Client: My target is a bacterial DUF4440 domain-containing protein, and I have an 85-residue minibinder for it.

Target sequence: MDDSETPPATEARLLPVLEALAAREPLFHRPEYGATRADFERMTAPDFWEVGASGRRYGRARVLDVLEERFSRPVAEEWETSGFHCRELAAGTYLLTYTLVLGGRTTRRATVWQRDGEEWQALYHQGTVVQDAAGHTA

Starting binder: SEEEREHKRALYIQRKGFELAEEIREKLKKKGKKKGKGKKGKKEKILEELLRFLESELEEYDEGTGKLEPIEYYIREAEKYLKEL

Backbone model:
Amino acid sequence: MDDSETPPATEARLLPVLEALAAREPLFHRPEYGATRADFERMTAPDFWEVGASGRRYGRARVLDVLEERFSRPVAEEWETSGFHCRELAAGTYLLTYTLVLGGRTTRRATVWQRDGEEWQALYHQGTVVQDAAGHTA
Amino acid sequence: SEEEREHKRALYIQRKGFELAEEIREKLKKKGKKKGKGKKGKKEKILEELLRFLESELEEYDEGTGKLEPIEYYIREAEKYLKEL
């Protein structure tokens, strides 16, 4: 059997980065890192964008508008993350991947993070819906 | 199977929602040209609000964090008013 179903281990030197970034995921769903438009602006690069499960692209302004609407009202969320892996793409720039269970769906997530001094900004985010956790198609 | 039917239904509803949002946007654009930009009817204002809500729910669902049921609701509501434009 093939180990390709399990992500590789994060290099030991990156474990402090993994810990910092995992604490910020799921992106936009960590109230300790923010719940206002201003908070989300601090967490994203000016040219941040993301791709949804349908393949649609959402630019930063649209994402901020949706988040502001969402968090203008009380939100009760239960989510679970697992399977984190962190890879350094360039000095100060990292790819973080993980599995998210939220809203009754399992997704595989990728966020490109860039260190900005003592802060972190997301450059790109993508979620892919798992059709069958055991590898079968629905 | 039940899972296959639910998946296909969700894909249909999501696709229909995006298509309806574009249709509403295009019709509101046409209506504005006929009446001039400073005057909107009551039904046109309701459709603009429904469009905003529908798009918000579609985007949350597409991100993997929203639910399908609000999309279904806003599709039904928007269709009622769209037929009257």
């Amino acid at each position: 059997m093939d180990d390709s179903e399990t992500p590789p281990a994060t290099e030991a030197r990156l474990l402090p980065v993994l810990e910092a970034l995992a604490a910020r995921e799921p992106l936009f769903h960590r109230p300790e890192y923010g719940a206002t438009r201003a908070d989300f602006e601090r967490m994203t690069a000016p040219d941040f964008w993301e791709v949804g499960a349908s393949g649609r692209r959402y630019g930063r302004a649209r994402v901020l508008d949706v988040l502001e609407e969402r968090f203008s009202r009380p939100v009760a969320e239960e989510w679970e993350t697992s399977g984190f892996h962190c890879r350094e793409l360039a000095a100060g720039t990292y790819l973080l991947t993980y599995t998210l269970v939220l809203g009754g769906r399992t997704t595989r997530r990728a966020t490109v993070w860039q260190r900005d001094g003592e802060e972190w900004q997301a450059l790109y985010h993508q979620g892919t819906v798992v059709q069958d956790a055991a590898g079968h198609t629905a | 199977s039940e899972e296959e039917r639910e998946h296909k239904r969700a894909l249909y509803i999501q696709r229909k929602g995006f298509e309806l949002a574009e249709e509403i946007r295009e019709k509101l654009k046409k209506k504005g040209k006929k009446k001039g930009k400073g005057k909107k009817g009551k039904k046109e204002k309701i459709l603009e609000e429904l469009l905003r809500f529908l798009e918000s729910e579609l985007e949350e669902y597409d991100e993997g964090t929203g639910k399908l049921e609000p999309i279904e609701y806003y599709i039904r509501e928007a269709e009622k008013y769209l037929k009257e434009l």

How does the binder sit?

Consultant: All structures and binding effects here come from a computational model, not from measurement. The binder docks mainly through its second helix. Its E59 and E60 lie against target V66, its R52 pairs with target E69, and its D62 hydrogen-bonds to target A53, S54 and Y58. Binder F18, on the first helix, rests on target R56, while binder T65, in the loop after the second helix, meets target H29 and L102.

Client: What does E60→Y do to the binder?

Consultant: E60 lies against target V66 and R70. The change is predicted to be neutral, so the starting design stays. Tyrosine keeps only the R70 contact, and its ring apparently offers no net advantage.

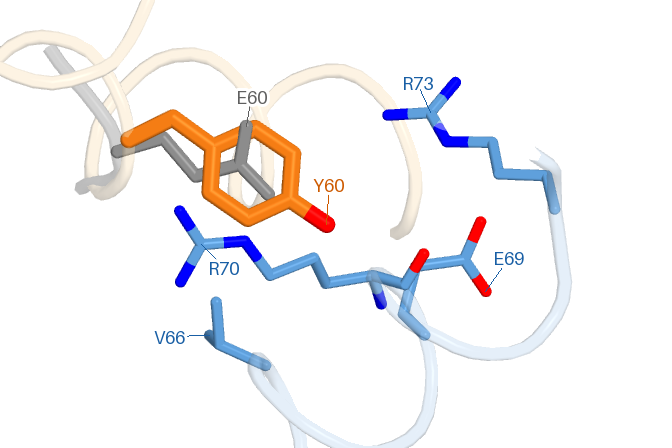
E60→Y beside target V66, E69, R70 and R73, with the old side chain gray, the new one orange and target residues blue. Throughout, dashed lines are the polar contacts of just the one model drawn; the discussion ignores those that don't recur across predictions.

Client: How about R52→K/E59→W?

Consultant: On the second helix, R52 forms a salt bridge with target E69, and E59 touches target Y58 and V66. This variant ranks far better and becomes the best design so far. K52 hardly reaches E69. W59 keeps the glutamate's neighbors, adds target L67 and hydrogen-bonds to target E50. Binder E63 also gains a salt bridge with target R109. A large ring probably suits this hydrophobic patch better than a carboxylate, though the two changes' contributions aren't separated here.

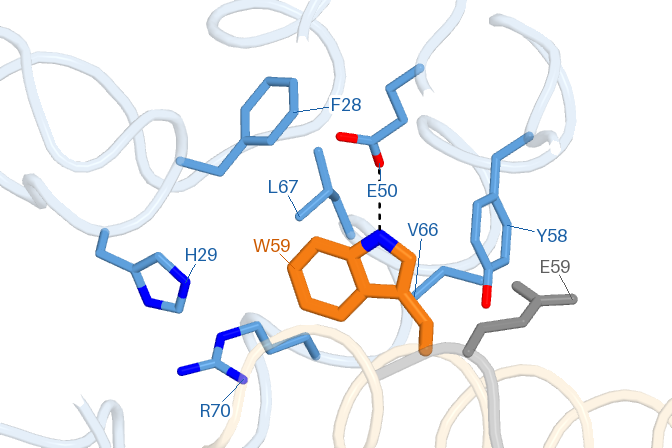
E59→W among target F28, H29, E50, Y58, V66, L67 and R70.

Client: And F18→Y/E57→Q on top of that?

Consultant: Binder F18 contacts target S54 and R56, while E57, on the second helix, just grazes target R73. The pair ranks worse and is dropped. Y18 stays against R56 and hydrogen-bonds to S54, and Q57 still grazes R73. These contacts don't explain the decline.

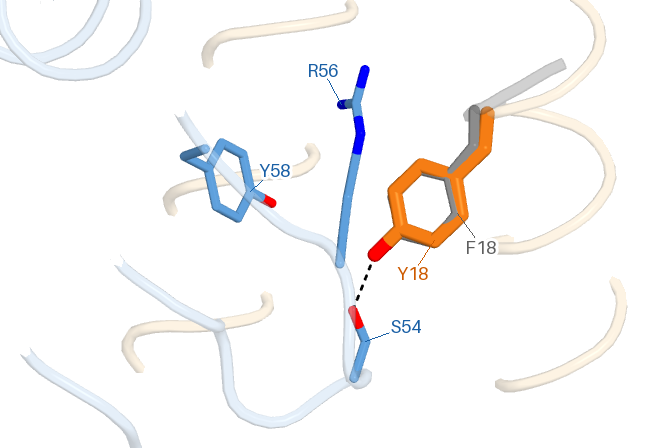
F18→Y with target S54, R56 and Y58.

Client: What happens with E63→H?

Consultant: E63, at the end of the second helix, hydrogen-bonds to target H29 and pairs with target R109, while sitting near the like charge of target E50. The change is predicted to be beneficial and is carried forward. Histidine nestles against target L27, F28 and H125, and hydrogen-bonds to E50 and the L27 backbone. Its own backbone bonds to R109. Turning a repulsion into a hydrogen bond plausibly outweighs the lost salt bridge. Elsewhere, binder H7 picks up target Q131, and binder W59 reaches F28.

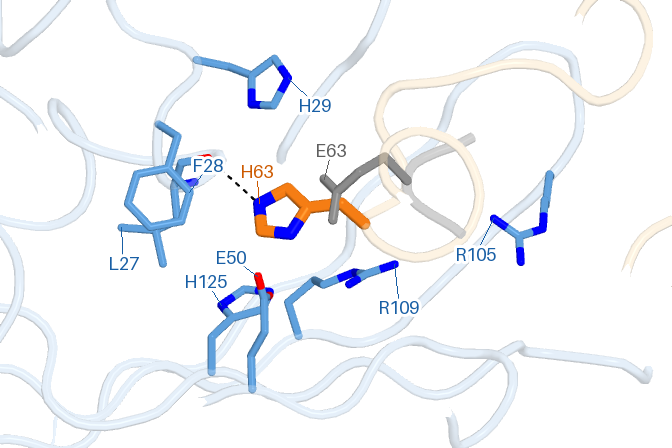
E63→H surrounded by target L27, F28, H29, E50, R109 and H125.

Client: What about T65→L in the binder's loop?

Consultant: T65 now touches target P26 and H29, with a hydrogen bond to the latter. Leucine scores above it, giving a new best design so far. It gives up that bond but keeps both neighbors and reaches target W79 and L100, so a longer, nonpolar side chain seems to fit this greasy surface better. Binder S56 also gains hydrogen bonds to target R70.

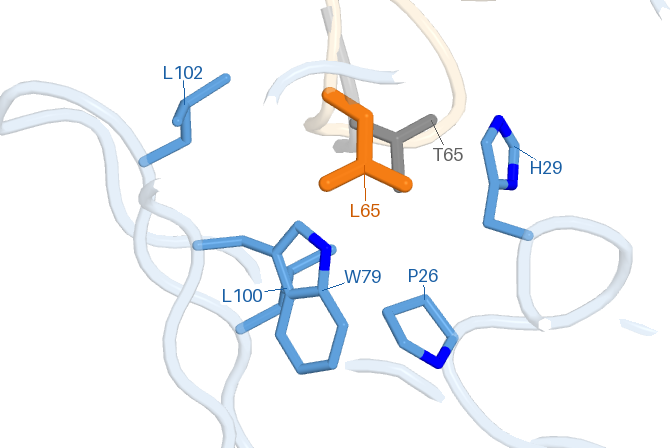
T65→L near target P26, H29, W79, L100 and L102.

Client: Does E4→S matter?

Consultant: E4, early in the first helix, has no consistent contact with the target. The variant ranks about the same and isn't kept. Serine only brushes target D132, probably too peripheral a contact to count.

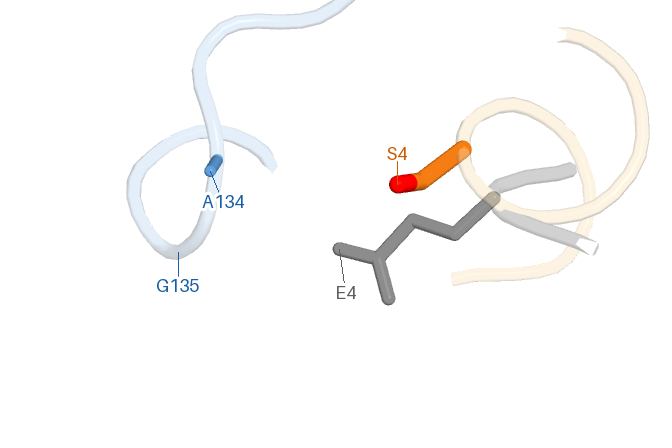
E4→S with target A134 and G135.

Client: How does E57→W fare?

Consultant: In the best design so far, binder E57 forms salt bridges with target R70 and R73. The change is predicted to be strongly deleterious. Tryptophan finds no lasting partner, and binder S56 loses its hydrogen bonds to target E69 and R70. The likely cost is removing a negative charge from beside two arginines, with no packing to compensate.

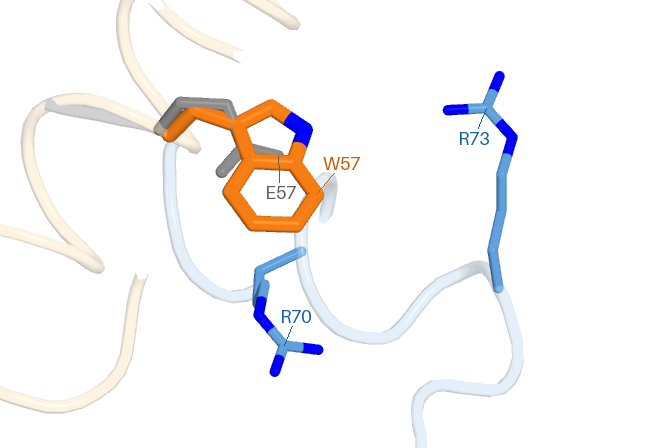
E57→W alongside target R70 and R73.

Client: And G64→V?

Consultant: G64 begins the binder's loop, lightly touching target L100, L102, R105, T107 and R109. Valine ranks far worse. The binder adopts a different pose, in which V64 has no stable target contact. There may be no room for a side chain in the original arrangement, or the turn may need a backbone shape that glycine adopts more easily.

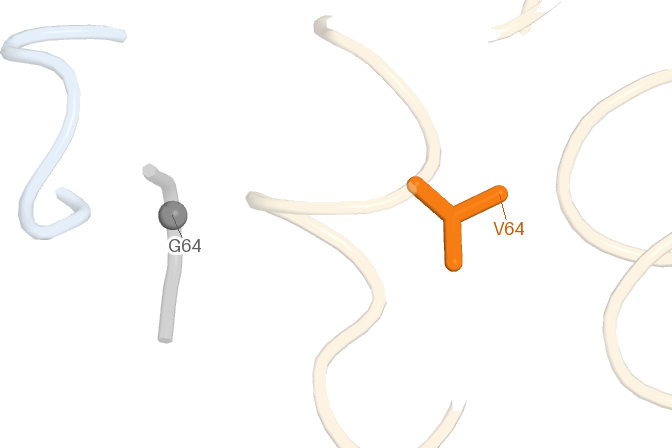
G64→V, with the old binder laid onto the new pose and no target residue close enough to draw.

Client: What if the binder has W59→Y?

Consultant: W59 now contacts target F28, H29, Y58, V63, V66, L67 and R70, and hydrogen-bonds to target E50. Tyrosine is expected to hurt, so tryptophan stays. The smaller ring retains the E50 bond and meets Y58, V63 and V66, but loses the others. That suggests tryptophan's breadth matters beyond its hydrogen bond.

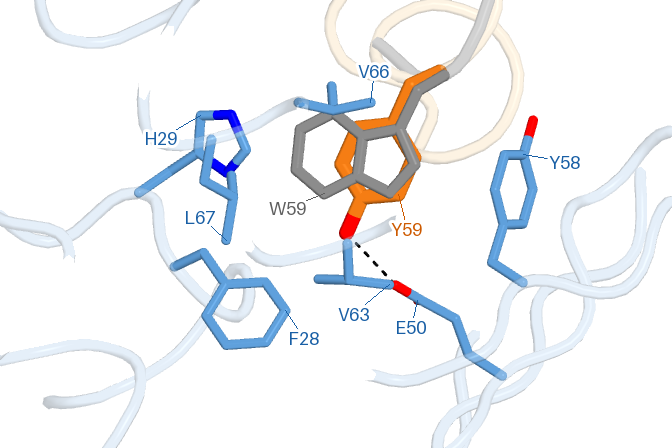
W59→Y among target F28, H29, E50, Y58, V63, V66 and L67.

Client: What comes of E55→D/K67→T?

Consultant: E55, on the second helix, makes a salt bridge with target R62, and K67, in the loop, skims target L102. The variant scores level with the best design so far, which stands. The shorter aspartate only grazes target R62 and V66, and threonine has no regular contact. That salt bridge appears dispensable, at least in this pairing.

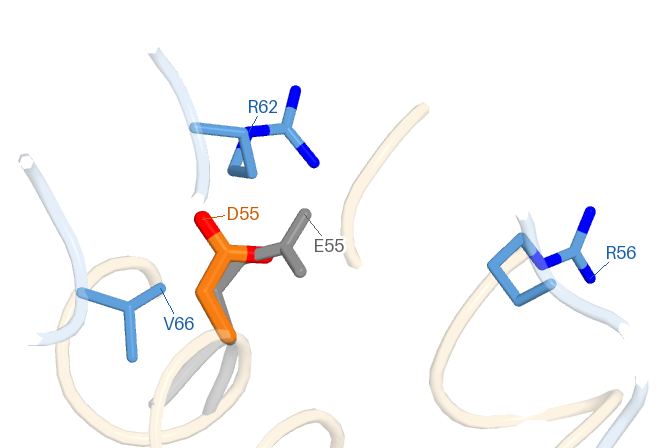
E55→D near target R56, R62 and V66.

Client: How about S56→A?

Consultant: S56, on the second helix, hydrogen-bonds to target E69 and R70. Alanine is predicted to be neutral and isn't adopted. It loses those bonds and merely brushes target V66, while binder E57 loses its salt bridge to R70. The contacts leave it unclear why these losses cost so little.

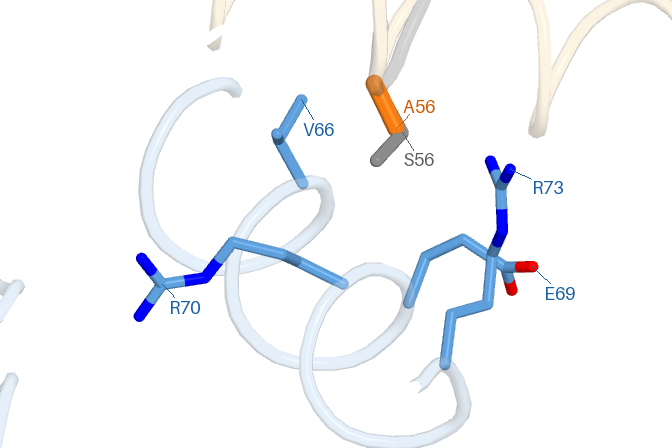
S56→A beside target V66, E69, R70 and R73.

Client: What does H7→N do?

Consultant: H7, on the first helix, rests against target Q131 and hydrogen-bonds to it. The ranking is essentially unchanged, so histidine remains. Asparagine also bonds to Q131, which may be all this position has to offer.

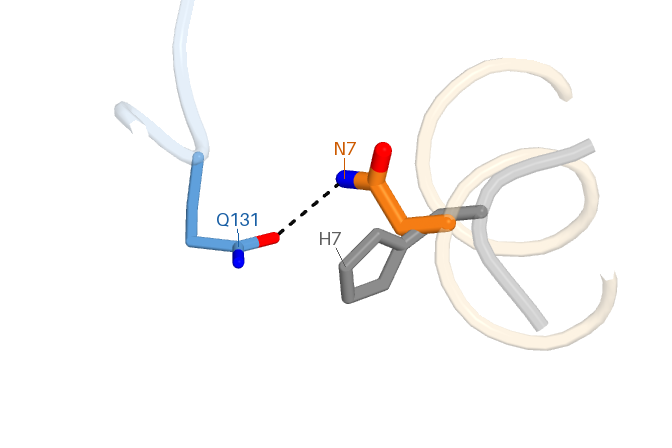
H7→N with target Q131.

Client: And G64→Y/G66→M?

Consultant: Both binder loop glycines lightly touch target L102, with G64 also near target L100, R105, T107 and R109. This variant scores far below the best design so far. It has no reliable predicted placement, so new contacts can't be read. As with valine, losing G64 may disrupt the turn or crowd the target, although G66→M could contribute too.

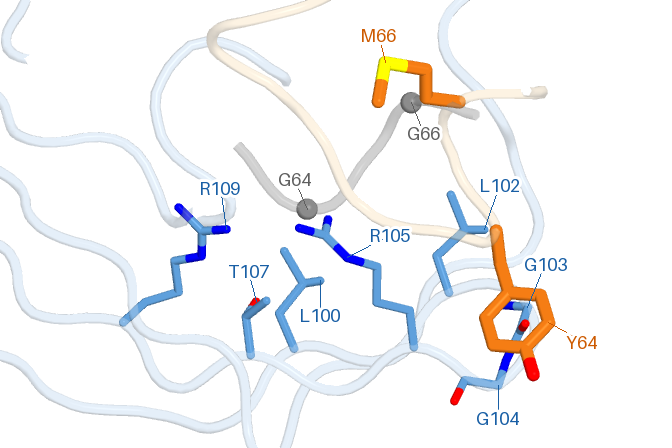
G64→Y/G66→M laid onto the earlier design's pose, near target L100, L102, R105, T107 and R109.

Client: What about K67→I?

Consultant: Binder K67 has only its glancing contact with target L102. The change is expected to neither help nor hurt, and isn't kept. Isoleucine makes no persistent contact, so its hydrophobic surface probably goes unused.

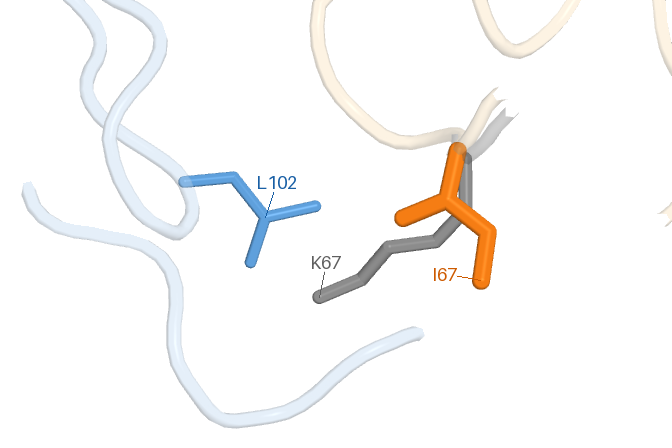
K67→I with target L102.

Client: How does E55→Y/E60→W compare?

Consultant: Binder E55 pairs with target R62, while binder E60 now hydrogen-bonds to target H29 and pairs with target R70. Together the changes are predicted to be deleterious. Y55 lies against target Y58, R62 and V66, hydrogen-bonding to R62, and W60 rests on H29 and R70. Both salt bridges disappear, as does binder S56's hold on R70. The rings may not repay the lost charge pairing, but neither change can be blamed alone, and earlier replacements at each position ranked about even.

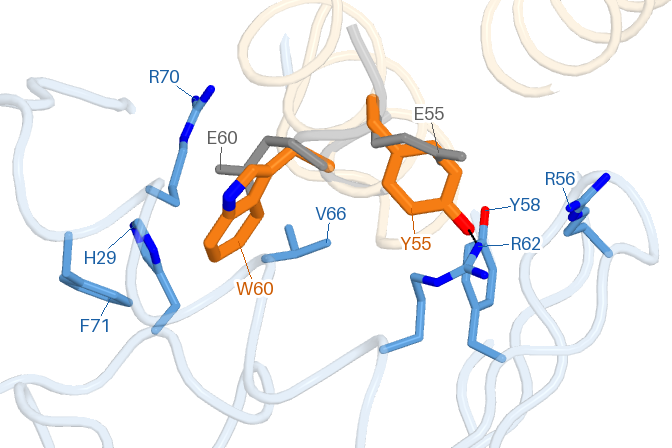
E55→Y/E60→W among target H29, Y58, R62, V66 and R70.

Client: And K67→T by itself?

Consultant: Again, the binder's lysine only skims target L102. Threonine ranks about equally, so lysine stays. Like isoleucine, it has no settled contact, suggesting that this position contributes little to the interface.

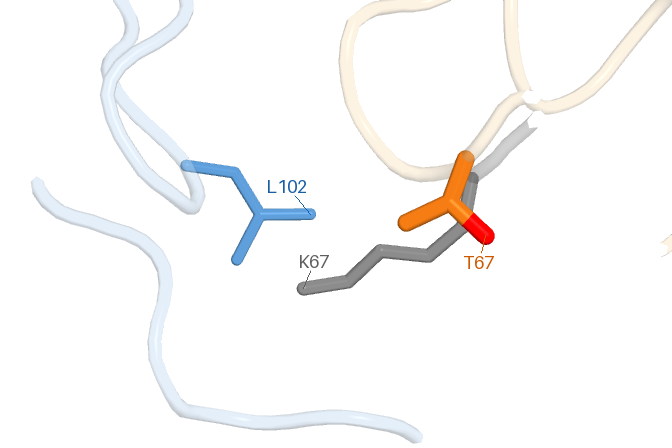
K67→T with target L102.

Client: Which design comes out best overall?

Consultant: The one carrying R52→K/E59→W/E63→H/T65→L. It ranks far better than the start, and its interface is predicted with confidence.

Final binder: SEEEREHKRALYIQRKGFELAEEIREKLKKKGKKKGKGKKGKKEKILEELLKFLESELWEYDHGLGKLEPIEYYIREAEKYLKEL

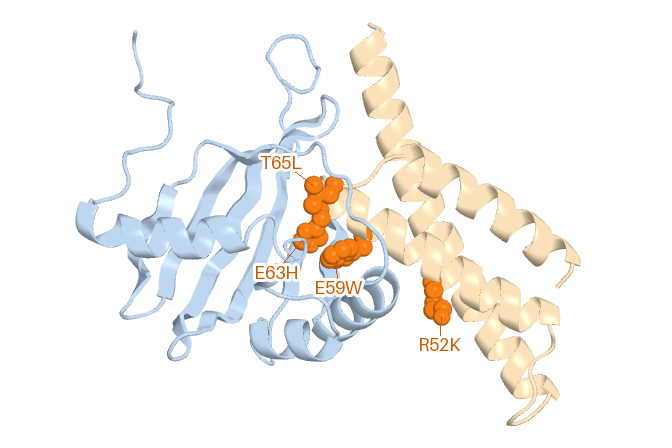
The whole final complex, with the target pale blue, the binder pale orange and side chains that differ from the start as orange spheres.

Client: So what does this target want from a binder?

Consultant: The predictions favor an interface centered on the end of the binder's second helix and the following loop. Position 59 suits a broad aromatic that covers the patch around target Y58, V66 and L67 while hydrogen-bonding to target E50, with tryptophan ahead of tyrosine. At 63, histidine, which can both pack and bond to E50, is preferred over an acid. At 65, they favor a hydrophobic side chain such as leucine, long enough to reach target W79 and L100.

They also favor keeping glycine at 64 and glutamate at 57, the latter facing target R70 and R73. Binder D62 keeps its hydrogen bonds to target A53, S54 and Y58, though no variant tests it.

The changes to avoid are bulk at 64, tryptophan at 57, aromatics replacing the acids at 55 and 60 together, and the pair F18→Y/E57→Q. Binder positions 4, 7, 56 and 67 tolerate the replacements tried, with no predicted gain in binding.